# Fitting an antibody to isochorismatase

A phenylalanine, the site's only aromatic residue, sits in a helix of the target, isochorismatase from Pseudoalteromonas. The binder is an antibody Fv. All structures and binding effects here are computed, not measured.

Target sequence: MSKLNETEIKKQLSDLMPFHQGEIHDSDNLIALGLDSMSILKLLNQWRSRGADVSFSALVEEPTLAAWKNKLLS

Starting antibody: VH: EVHLQQSGPELVKPGASVKMSCKTSGYTFTYYVMHWMKQSHGKSLEWIGGILPLYGATTYNQKFKVRATLTVGRSSSTAYMDLRSLTSEDSAVYYCVRLDLEEEEHINVWGAGTTVTVSS VL: DIVLTQSPGSLTVSLGQRATISCRASESLDFYGLNYLHWYQQKPGQSPKLLIYRASHLSFGIPARFNGSGSGTDFALTINPVEADDVATYFCQQSVDSTLTFGGGTKLEIK

The two are predicted to dock like this:
């Protein structure tokens, strides 16, 4: 797999949030939009397999696309 | 050391409610989902639901959603499960479980279980 | 819900032999190349103990004679060689879906 990018992150989030319609905006609270914690863990596992260095606690403390992009894509 | 201390056994009559507890130590309680499992004697496990304490966000198995309520006491690092309208089919051991399958820090910790007996 | 079907329901083997337990899922357990199927051991009167996570990874402190394999919908737990301490019931469990489900269990006995 190549480097993780924003398009991939949005696709993965969309796949895990089947009841959410429309675009995921940078400031949206992903947990409020329906992303459950097991899905966050699965994403984290996949992202770490591609070299991401981020913790579960860091993701849930700031559960926004903006914060996650900053931690993942630096 | 992660530890989950479950409340003691319950003997109740049909139609009653029970509220059991799972006191945690050895980790940051608010960051990790607490799961609850049911195991009837000699049977497999059934997942009841999970709660993320930081937000109080819950996910329930639809089979239990009407009768089970998961809550937390954040200041006491304790998870609770309230199970209502009990029948003999609810006689089981109930486990609290931290399921953490992160690649670097794999933690899967079970409480010792709370035995609930529903008798007439 | 994703149904996990274990076979056999019970298994009797001699010490030192191989035991193989199957778990078949009603839907794929794959999520971006990772398979979210886990194996547990439970001895009477005890809580379940994780053996294998994500199909093939040994949990901390689990001996290498336990081996997990498979992908998609078909998975296996192999114990080789079987030792006396392995007398237990074994469960598979999936976490690819928001609703977690378990297999029906396989009881391992030694003759």
């Amino acid at each position: 797999m190549s480097k993780l990018n924003e398009t991939e992150i949005k696709k993965q989030l969309s796949d895990l949030m089947p009841f959410h319609q429309g675009e995921i905006h940078d400031s949206d609270n992903l947990i409020a939009l329906g992303l459950d914690s097991m899905s966050i863990l699965k994403l984290l596992n996949q992202w770490r397999s591609r070299g991401a260095d981020v913790s579960f606690s860091a993701l849930v403390e700031e559960p926004t696309l903006a914060a996650w992009k900053n931690k993942l894509l630096s | 050391e992660v530890h989950l201390q479950q409340s003691g056994p319950e003997l109740v009559k049909p139609g009653a409610s029970v509220k059991m507890s799972c006191k945690t130590s050895g980790y940051t309680f608010t960051y990790y989902v607490m799961h609850w499992m049911k195991q009837s004697h000699g049977k497999s496990l059934e997942w009841i639901g999970g709660i993320l304490p930081l937000y109080g966000a819950t996910t329930y198995n639809q089979k239990f959603k009407v009768r089970a309520t998961l809550t937390v006491g954040r200041s006491s690092s304790t998870a609770y499960m309230d199970l209502r309208s009990l029948t003999s089919e609810d006689s089981a051991v109930y486990y609290c479980v931290r399921l953490d399958l992160e690649e670097e820090e794999h933690i899967n910790v079970w409480g010792a279980g709370t035995t609930v007996t529903v008798s007439s | 819900d994703i149904v996990l079907t274990q076979s056999p329901g019970s298994l009797t083997v001699s010490l030192g032999q191989r035991a193989t337990i199957s778990c078949r899922a009603s839907e794929s357990l794959d999520f971006y190349g990772l398979n979210y199927l886990h194996w547990y051991q439970q001895k009477p009167g005890q809580s379940p103990k994780l053996l294998i996570y994500r199909a093939s990874h040994l949990s901390f402190g689990i001996p290498a004679r336990f081996n997990g394999s498979g992908s998609g919908t078909d998975f296996a737990l192999t114990i080789n060689p079987v030792e006396a301490d392995d007398v237990a019931t074994y469960f598979c469990q999936q976490s690819v879906d928001s609703t977690l489900t378990f297999g029906g269990g396989t009881k391992l006995e030694i003759k």

Numbering is sequential along each chain. Antibody residues are marked heavy-chain or light-chain, and unmarked residues belong to the target. Each step modifies the best design so far.

## The CDR1 and CDR2 loops and their neighbors

What follows from heavy-chain L54I, where leucine rests on Val60, and light-chain V96T, where the backbone hydrogen-bonds to Lys42?

Prediction: The calculation is indifferent, and the starting design stays. Isoleucine only grazes Val60, while the backbone bond survives the side-chain swap.

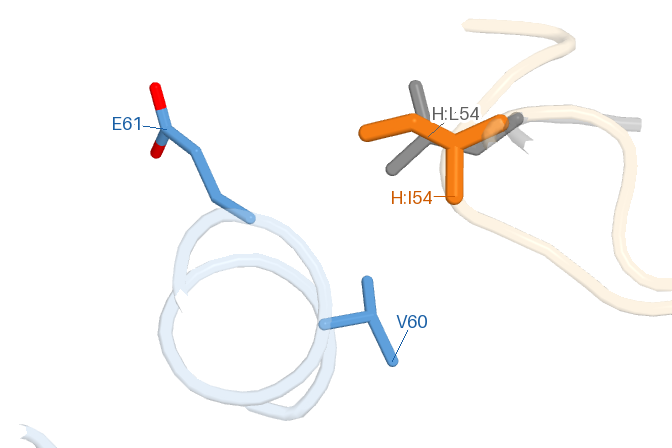
Heavy-chain L54I near Val60 and Glu61, with the old side chain gray, the new one orange and target residues blue. The close-ups each come from a single predicted structure, whose polar contacts are dashed; the text follows the consensus of the predictions, so the two can differ.

What about heavy-chain V33Y, which grazes Ser37, with light-chain F31S, on Leu16, Lys42 and Leu43, and light-chain L34R, on Asn45?

Prediction: The set is strongly disfavored. No reliable binding geometry emerges, so contacts cannot explain the result.

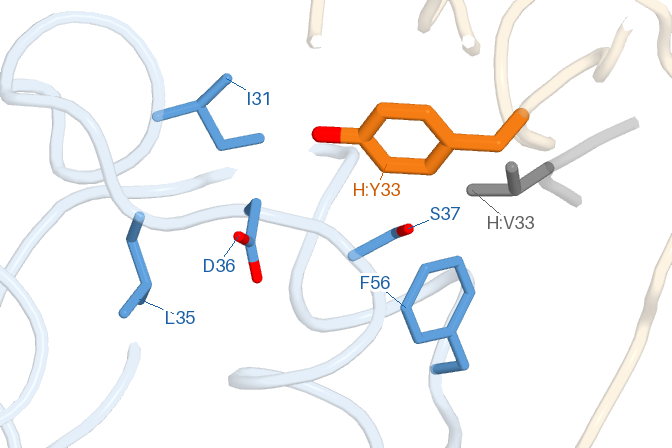
Heavy-chain V33Y near Ile31, Ser37 and Phe56.

Heavy-chain Tyr55 in CDR-H2 lies against Ile31 and Pro63 and hydrogen-bonds to the Val60 backbone. How does Y55W fare?

Prediction: It is favored by the calculation and carried forward. Tryptophan keeps the same contacts, and its larger ring may cover this nonpolar patch more fully.

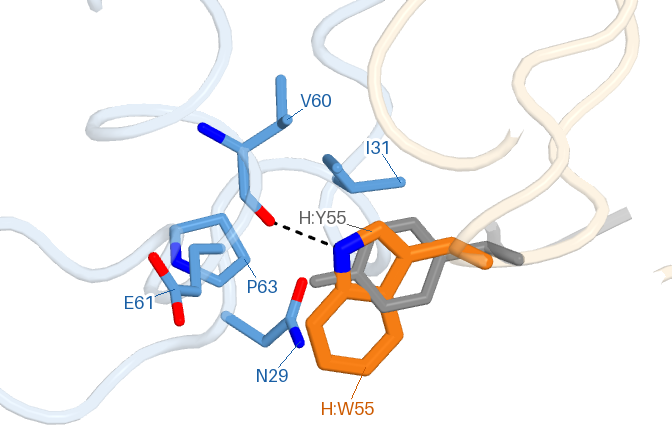
Heavy-chain Y55W near Ile31, Val60 and Pro63.

What happens with heavy-chain L52G, on Val60, light-chain Y36H, which touches Lys42 and bonds to its backbone, and light-chain D97E, which skims Met38?

Prediction: The calculation strongly disfavors them and cannot place the antibody reliably. Shrinking two contacting side chains may be responsible.

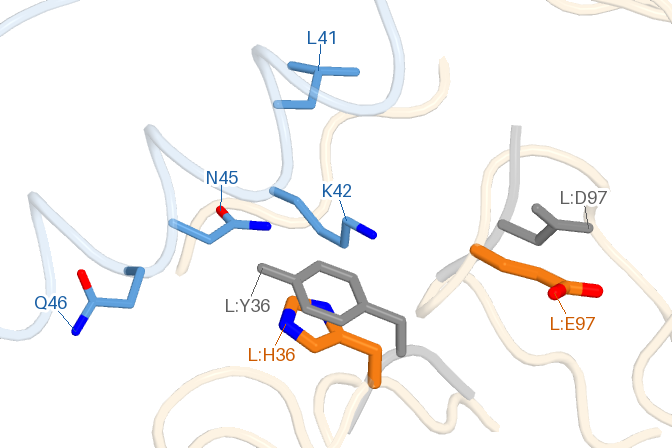
Light-chain Y36H and D97E, shown with Lys42 and Asn45.

## CDR-H3 and the surrounding loops

Heavy-chain Glu102 in CDR-H3 forms a salt bridge with Arg48. What does shortening it through E102D do?

Prediction: Little changes, so the replacement is not kept. Aspartate also reaches Arg48, suggesting that either acid serves in this setting.

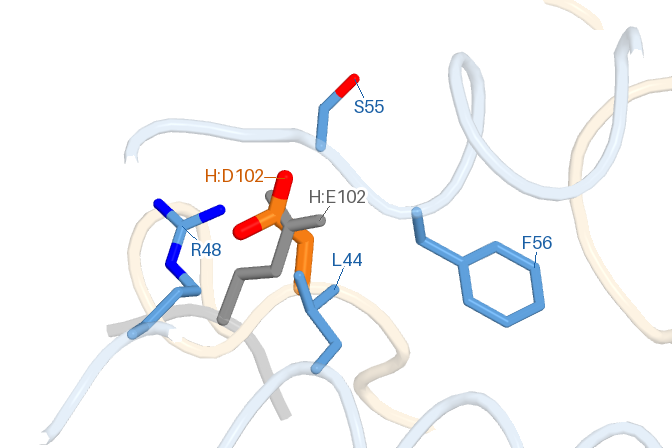
Heavy-chain E102D near Arg48 and Phe56.

How does the light chain take L34I, on Asn45, V96T, backbone-bonded to Lys42, and L100Q, on Met38?

Prediction: They are neither favored nor disfavored, and are left behind. The first two contacts persist. Glutamine mostly leaves Met38, but heavy-chain His35 settles against it, perhaps compensating.

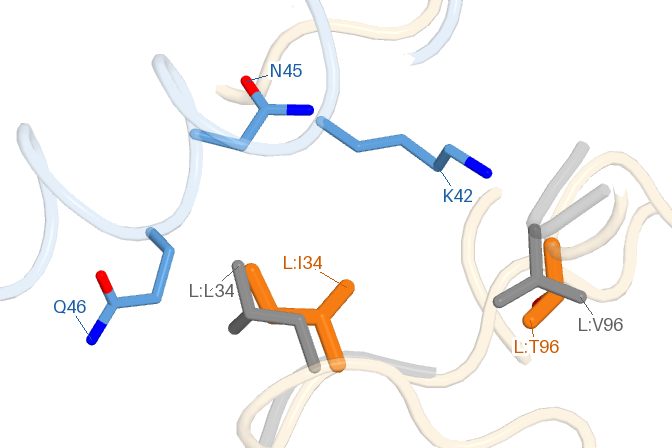
Light-chain L34I and V96T near Lys42 and Asn45.

Heavy-chain Tyr31 in CDR-H1 rests on Ser57. What if Y31F removes its hydroxyl?

Prediction: The result is about level, and tyrosine stays. Phenylalanine touches Ser57 and Glu61, so the ring seems sufficient here.

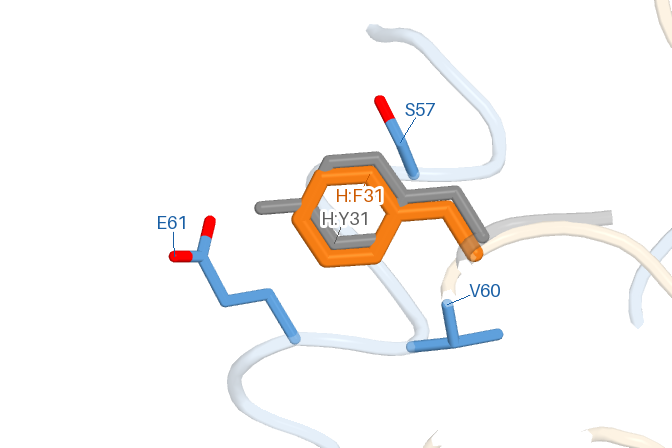
Heavy-chain Y31F near Ser57 and Glu61.

What comes of the heavy-chain replacements H35L, at the edge of Met38, L52P, on Val60, and E102Q, at the Arg48 salt bridge?

Prediction: Together they are disfavored. Proline meets Ser37 instead, and glutamine holds Arg48 only through a backbone hydrogen bond. Losing the charge pair is a plausible cause, though it is not isolated.

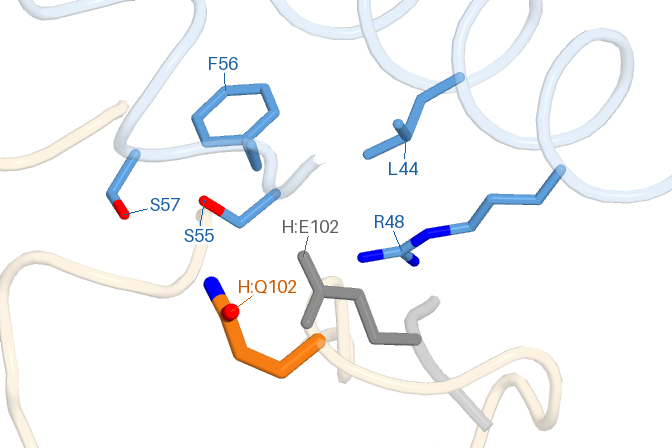
Heavy-chain E102Q near Arg48 and Phe56.

Suppose the heavy chain takes W55Y, on Ile31, Val60 and Pro63, L101Y, which brushes Leu41 and Asn45, and E104P, which lacks a steady partner?

Prediction: The calculation disfavors this step. Heavy-chain Tyr55 keeps the contacts and heavy-chain Tyr101 reaches Met38, but light-chain Ser98 loses its bond to Asp36. Giving up the tryptophan probably contributes.

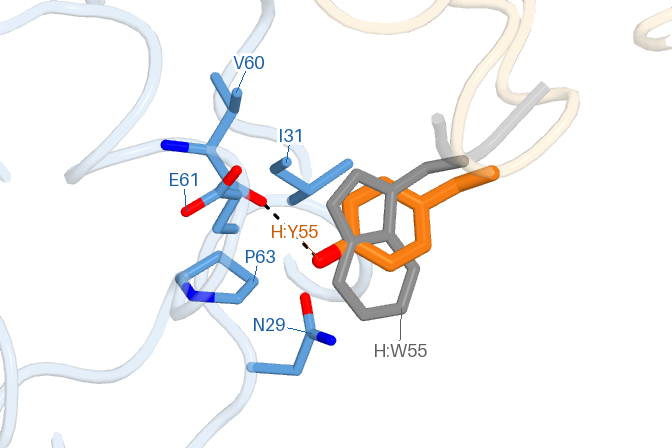
Heavy-chain W55Y near Ile31, Val60 and Pro63.

What of heavy-chain H35S and L101I, where histidine skims Met38 and leucine brushes Leu41 and Asn45?

Prediction: The pair is favored and becomes the best design so far. Isoleucine settles on Leu41, while serine has no lasting contact. Heavy-chain Val33, Trp47 and Leu52 gain contacts with Leu41, Met38 and Phe56, respectively. This suggests a closer nonpolar fit, though neither replacement can be credited alone.

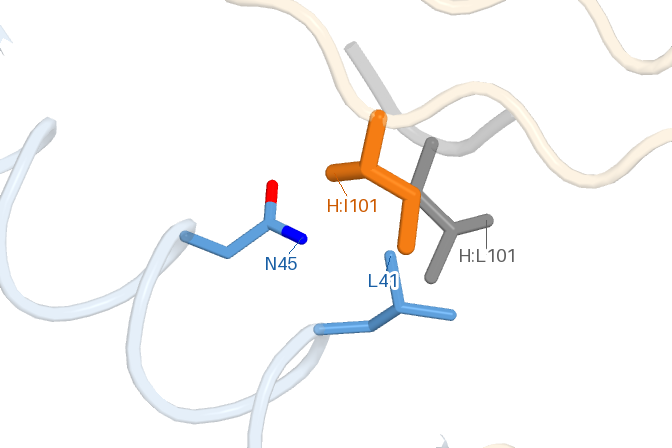
Heavy-chain L101I near Leu41 and Asn45.

How does the heavy chain respond to V33T, on Leu41 and Phe56, I101E, on Leu41, and E102D, paired with Arg48?

Prediction: The calculation favors the combination, and all three are kept. Threonine and glutamate both hydrogen-bond to Ser37, and glutamate lies along Met38 and Phe56. Aspartate retains the salt bridge, touches Phe56 and bonds to its backbone. Heavy-chain Glu103 also gains a bond to Asn45. This polar network probably underlies the gain, and since E102D alone was neutral, any benefit from it seems to depend on its neighbors.

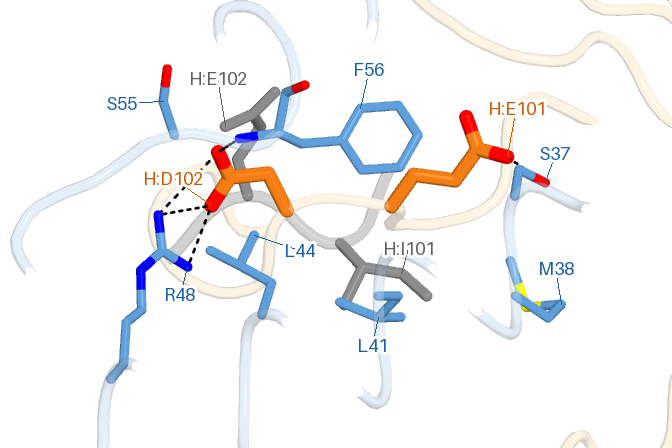
Heavy-chain I101E and E102D near Ser37, Arg48 and Phe56, with the old binder overlaid on the new pose.

Heavy-chain Asp102 now engages Arg48 and Phe56. What does D102G do?

Prediction: Glycine is disfavored. It makes only a backbone bond to Arg48. Heavy-chain Glu103 takes over the salt bridge and the bond to Phe56, but heavy-chain Glu101 loses Ser37 and Met38, so the compensation appears incomplete.

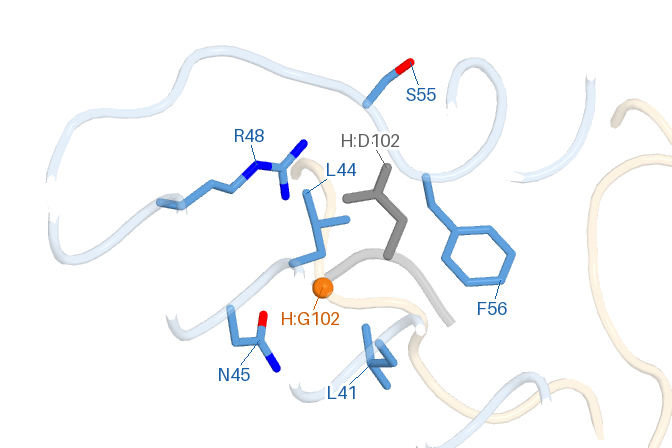
Heavy-chain D102G near Arg48 and Phe56.

## Along the helix bearing Lys42 and Arg48

In CDR-L1, light-chain Phe31 touches Leu16 and Lys42, and light-chain Tyr32 touches Gln12 and Gln46. How do F31M and Y32F fare?

Prediction: They are strongly disfavored. Both keep their partners, and the new phenylalanine adds Leu16 and Leu43, so local contacts do not explain the drop. Bonds lost between CDR-H3 and both Phe56 and Asn45 may contribute.

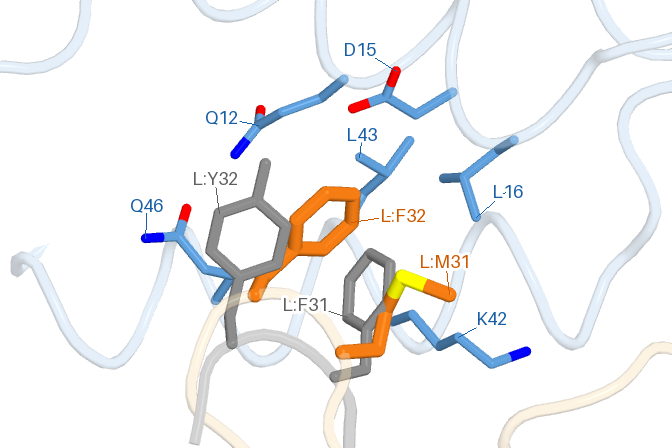
Light-chain F31M and Y32F near Gln12, Leu16, Lys42 and Gln46.

What if heavy-chain D102F puts a ring where aspartate meets Arg48 and Phe56?

Prediction: The calculation disfavors it by a wide margin. The ring finds no stable contact, and heavy-chain Glu101 loses its bond to Ser37. A bulky, uncharged group seems unable to fill the acid's role.

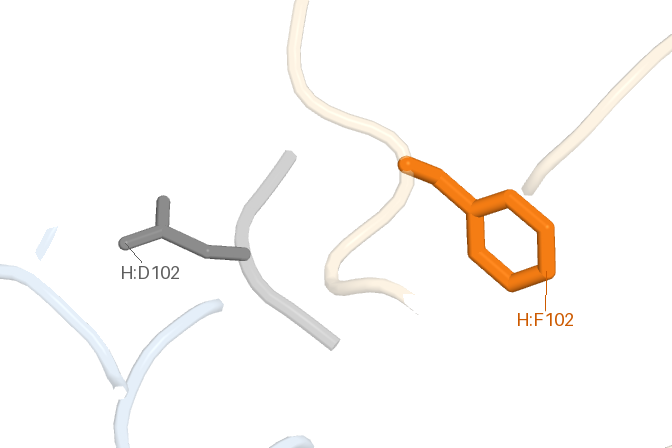
Heavy-chain D102F, with the old binder overlaid on the new pose and no target residue close enough to draw.

Heavy-chain Glu101 bonds to Ser37 and lies against Met38 and Phe56. How does E101V compare?

Prediction: Valine is disfavored. It merely brushes Leu41 and Asn45, and neighboring CDR-H3 bonds to Phe56 and Asn45 disappear. Glutamate's reach and polar tip may help position the whole loop.

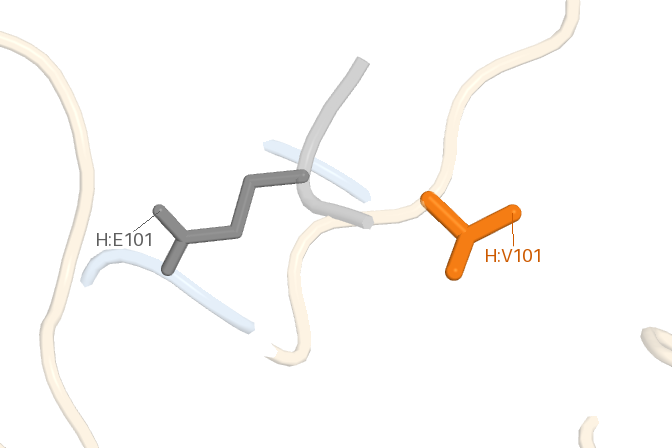
Heavy-chain E101V, with the old binder overlaid on the new pose and no target residue within drawing range.

What results from heavy-chain E104Q, now salt-bridged to Arg48, with light-chain F31V, on Leu16 and Lys42, and light-chain S98R, hydrogen-bonded to Asp36?

Prediction: This step is heavily disfavored. Arginine forms a salt bridge with Asp36, but glutamine releases Arg48 and valine misses Leu16. Those losses may outweigh the new charge pair.

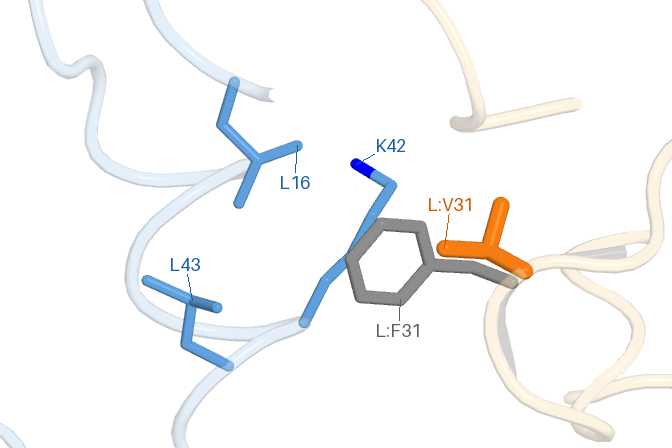
Light-chain F31V near Leu16, Lys42 and Leu43.

## Around Val60, Met38 and Asn45

What about heavy-chain L52I, on Val60, heavy-chain L54T, which skims Val60 and Glu61, and light-chain L100E, which grazes Met38?

Prediction: The calculation strongly disfavors the trio. Isoleucine shifts to Ser37, threonine has no steady partner, and the new glutamate lies against Met38. Heavy-chain Glu101 loses its Ser37 bond. Crowding there, or an extra charge beside methionine, could be the cost.

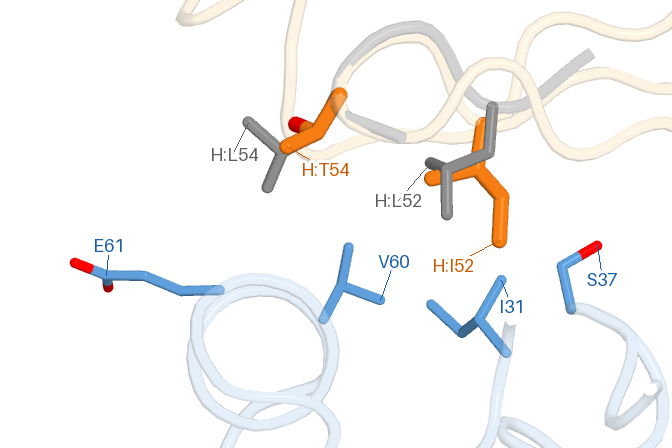
Heavy-chain L52I and L54T near Ser37, Val60 and Glu61.

Light-chain Tyr36 rests on Lys42 and hydrogen-bonds to Asn45. What does Y36W bring?

Prediction: Tryptophan is disfavored. It touches Leu41, Lys42 and Asn45 but loses the hydrogen bond, and CDR-H3 loses bonds to Ser37 and Asn45. Broader packing apparently cannot replace them.

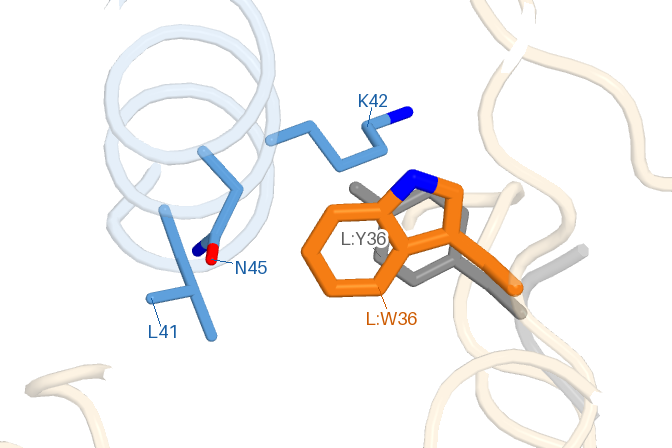
Light-chain Y36W near Leu41, Lys42 and Asn45.

## The whole interface

The best design overall carries heavy-chain V33T, H35S, Y55W, L101E and E102D. The calculation strongly favors it over the start and models its interface with confidence.

Final antibody: VH: EVHLQQSGPELVKPGASVKMSCKTSGYTFTYYTMSWMKQSHGKSLEWIGGILPLWGATTYNQKFKVRATLTVGRSSSTAYMDLRSLTSEDSAVYYCVRLDEDEEEHINVWGAGTTVTVSS VL: DIVLTQSPGSLTVSLGQRATISCRASESLDFYGLNYLHWYQQKPGQSPKLLIYRASHLSFGIPARFNGSGSGTDFALTINPVEADDVATYFCQQSVDSTLTFGGGTKLEIK

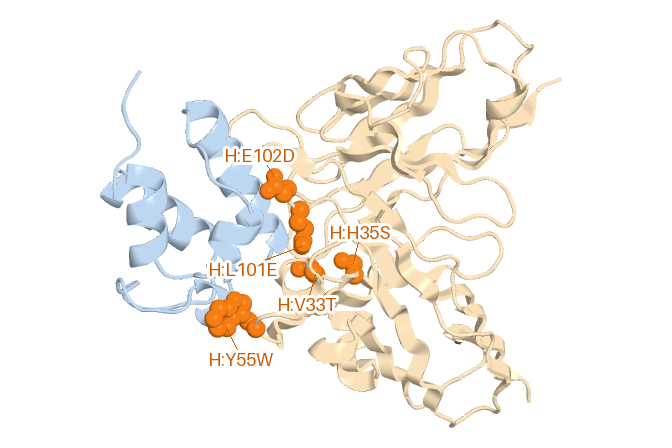
The final complex, with the target pale blue, the binder pale orange and side chains that differ from the start as orange spheres.

The predictions favor an acidic CDR-H3. Heavy-chain Glu101 reaches Ser37 while lying along Met38 and Phe56, heavy-chain Asp102 and Glu104 pair with Arg48, and heavy-chain Glu103 bonds to Asn45. Small polar residues at heavy-chain positions 33 and 35 accompany this arrangement, though each is favored only in combination. At heavy-chain position 55, a large aromatic that can donate a hydrogen bond suits Ile31, Pro63 and the Val60 backbone.

They also favor keeping light-chain Tyr36 against Lys42 and Asn45. Combined replacements suggest, less directly, keeping nonpolar heavy-chain Leu52 on Val60, aromatic light-chain Phe31 and Tyr32 around Leu16 and Gln46, and light-chain Ser98 bonded to Asp36. The changes to avoid are removing the acid at heavy-chain position 101 or 102, enlarging light-chain Tyr36, and adding local contacts at the expense of the CDR-H3 hydrogen bonds.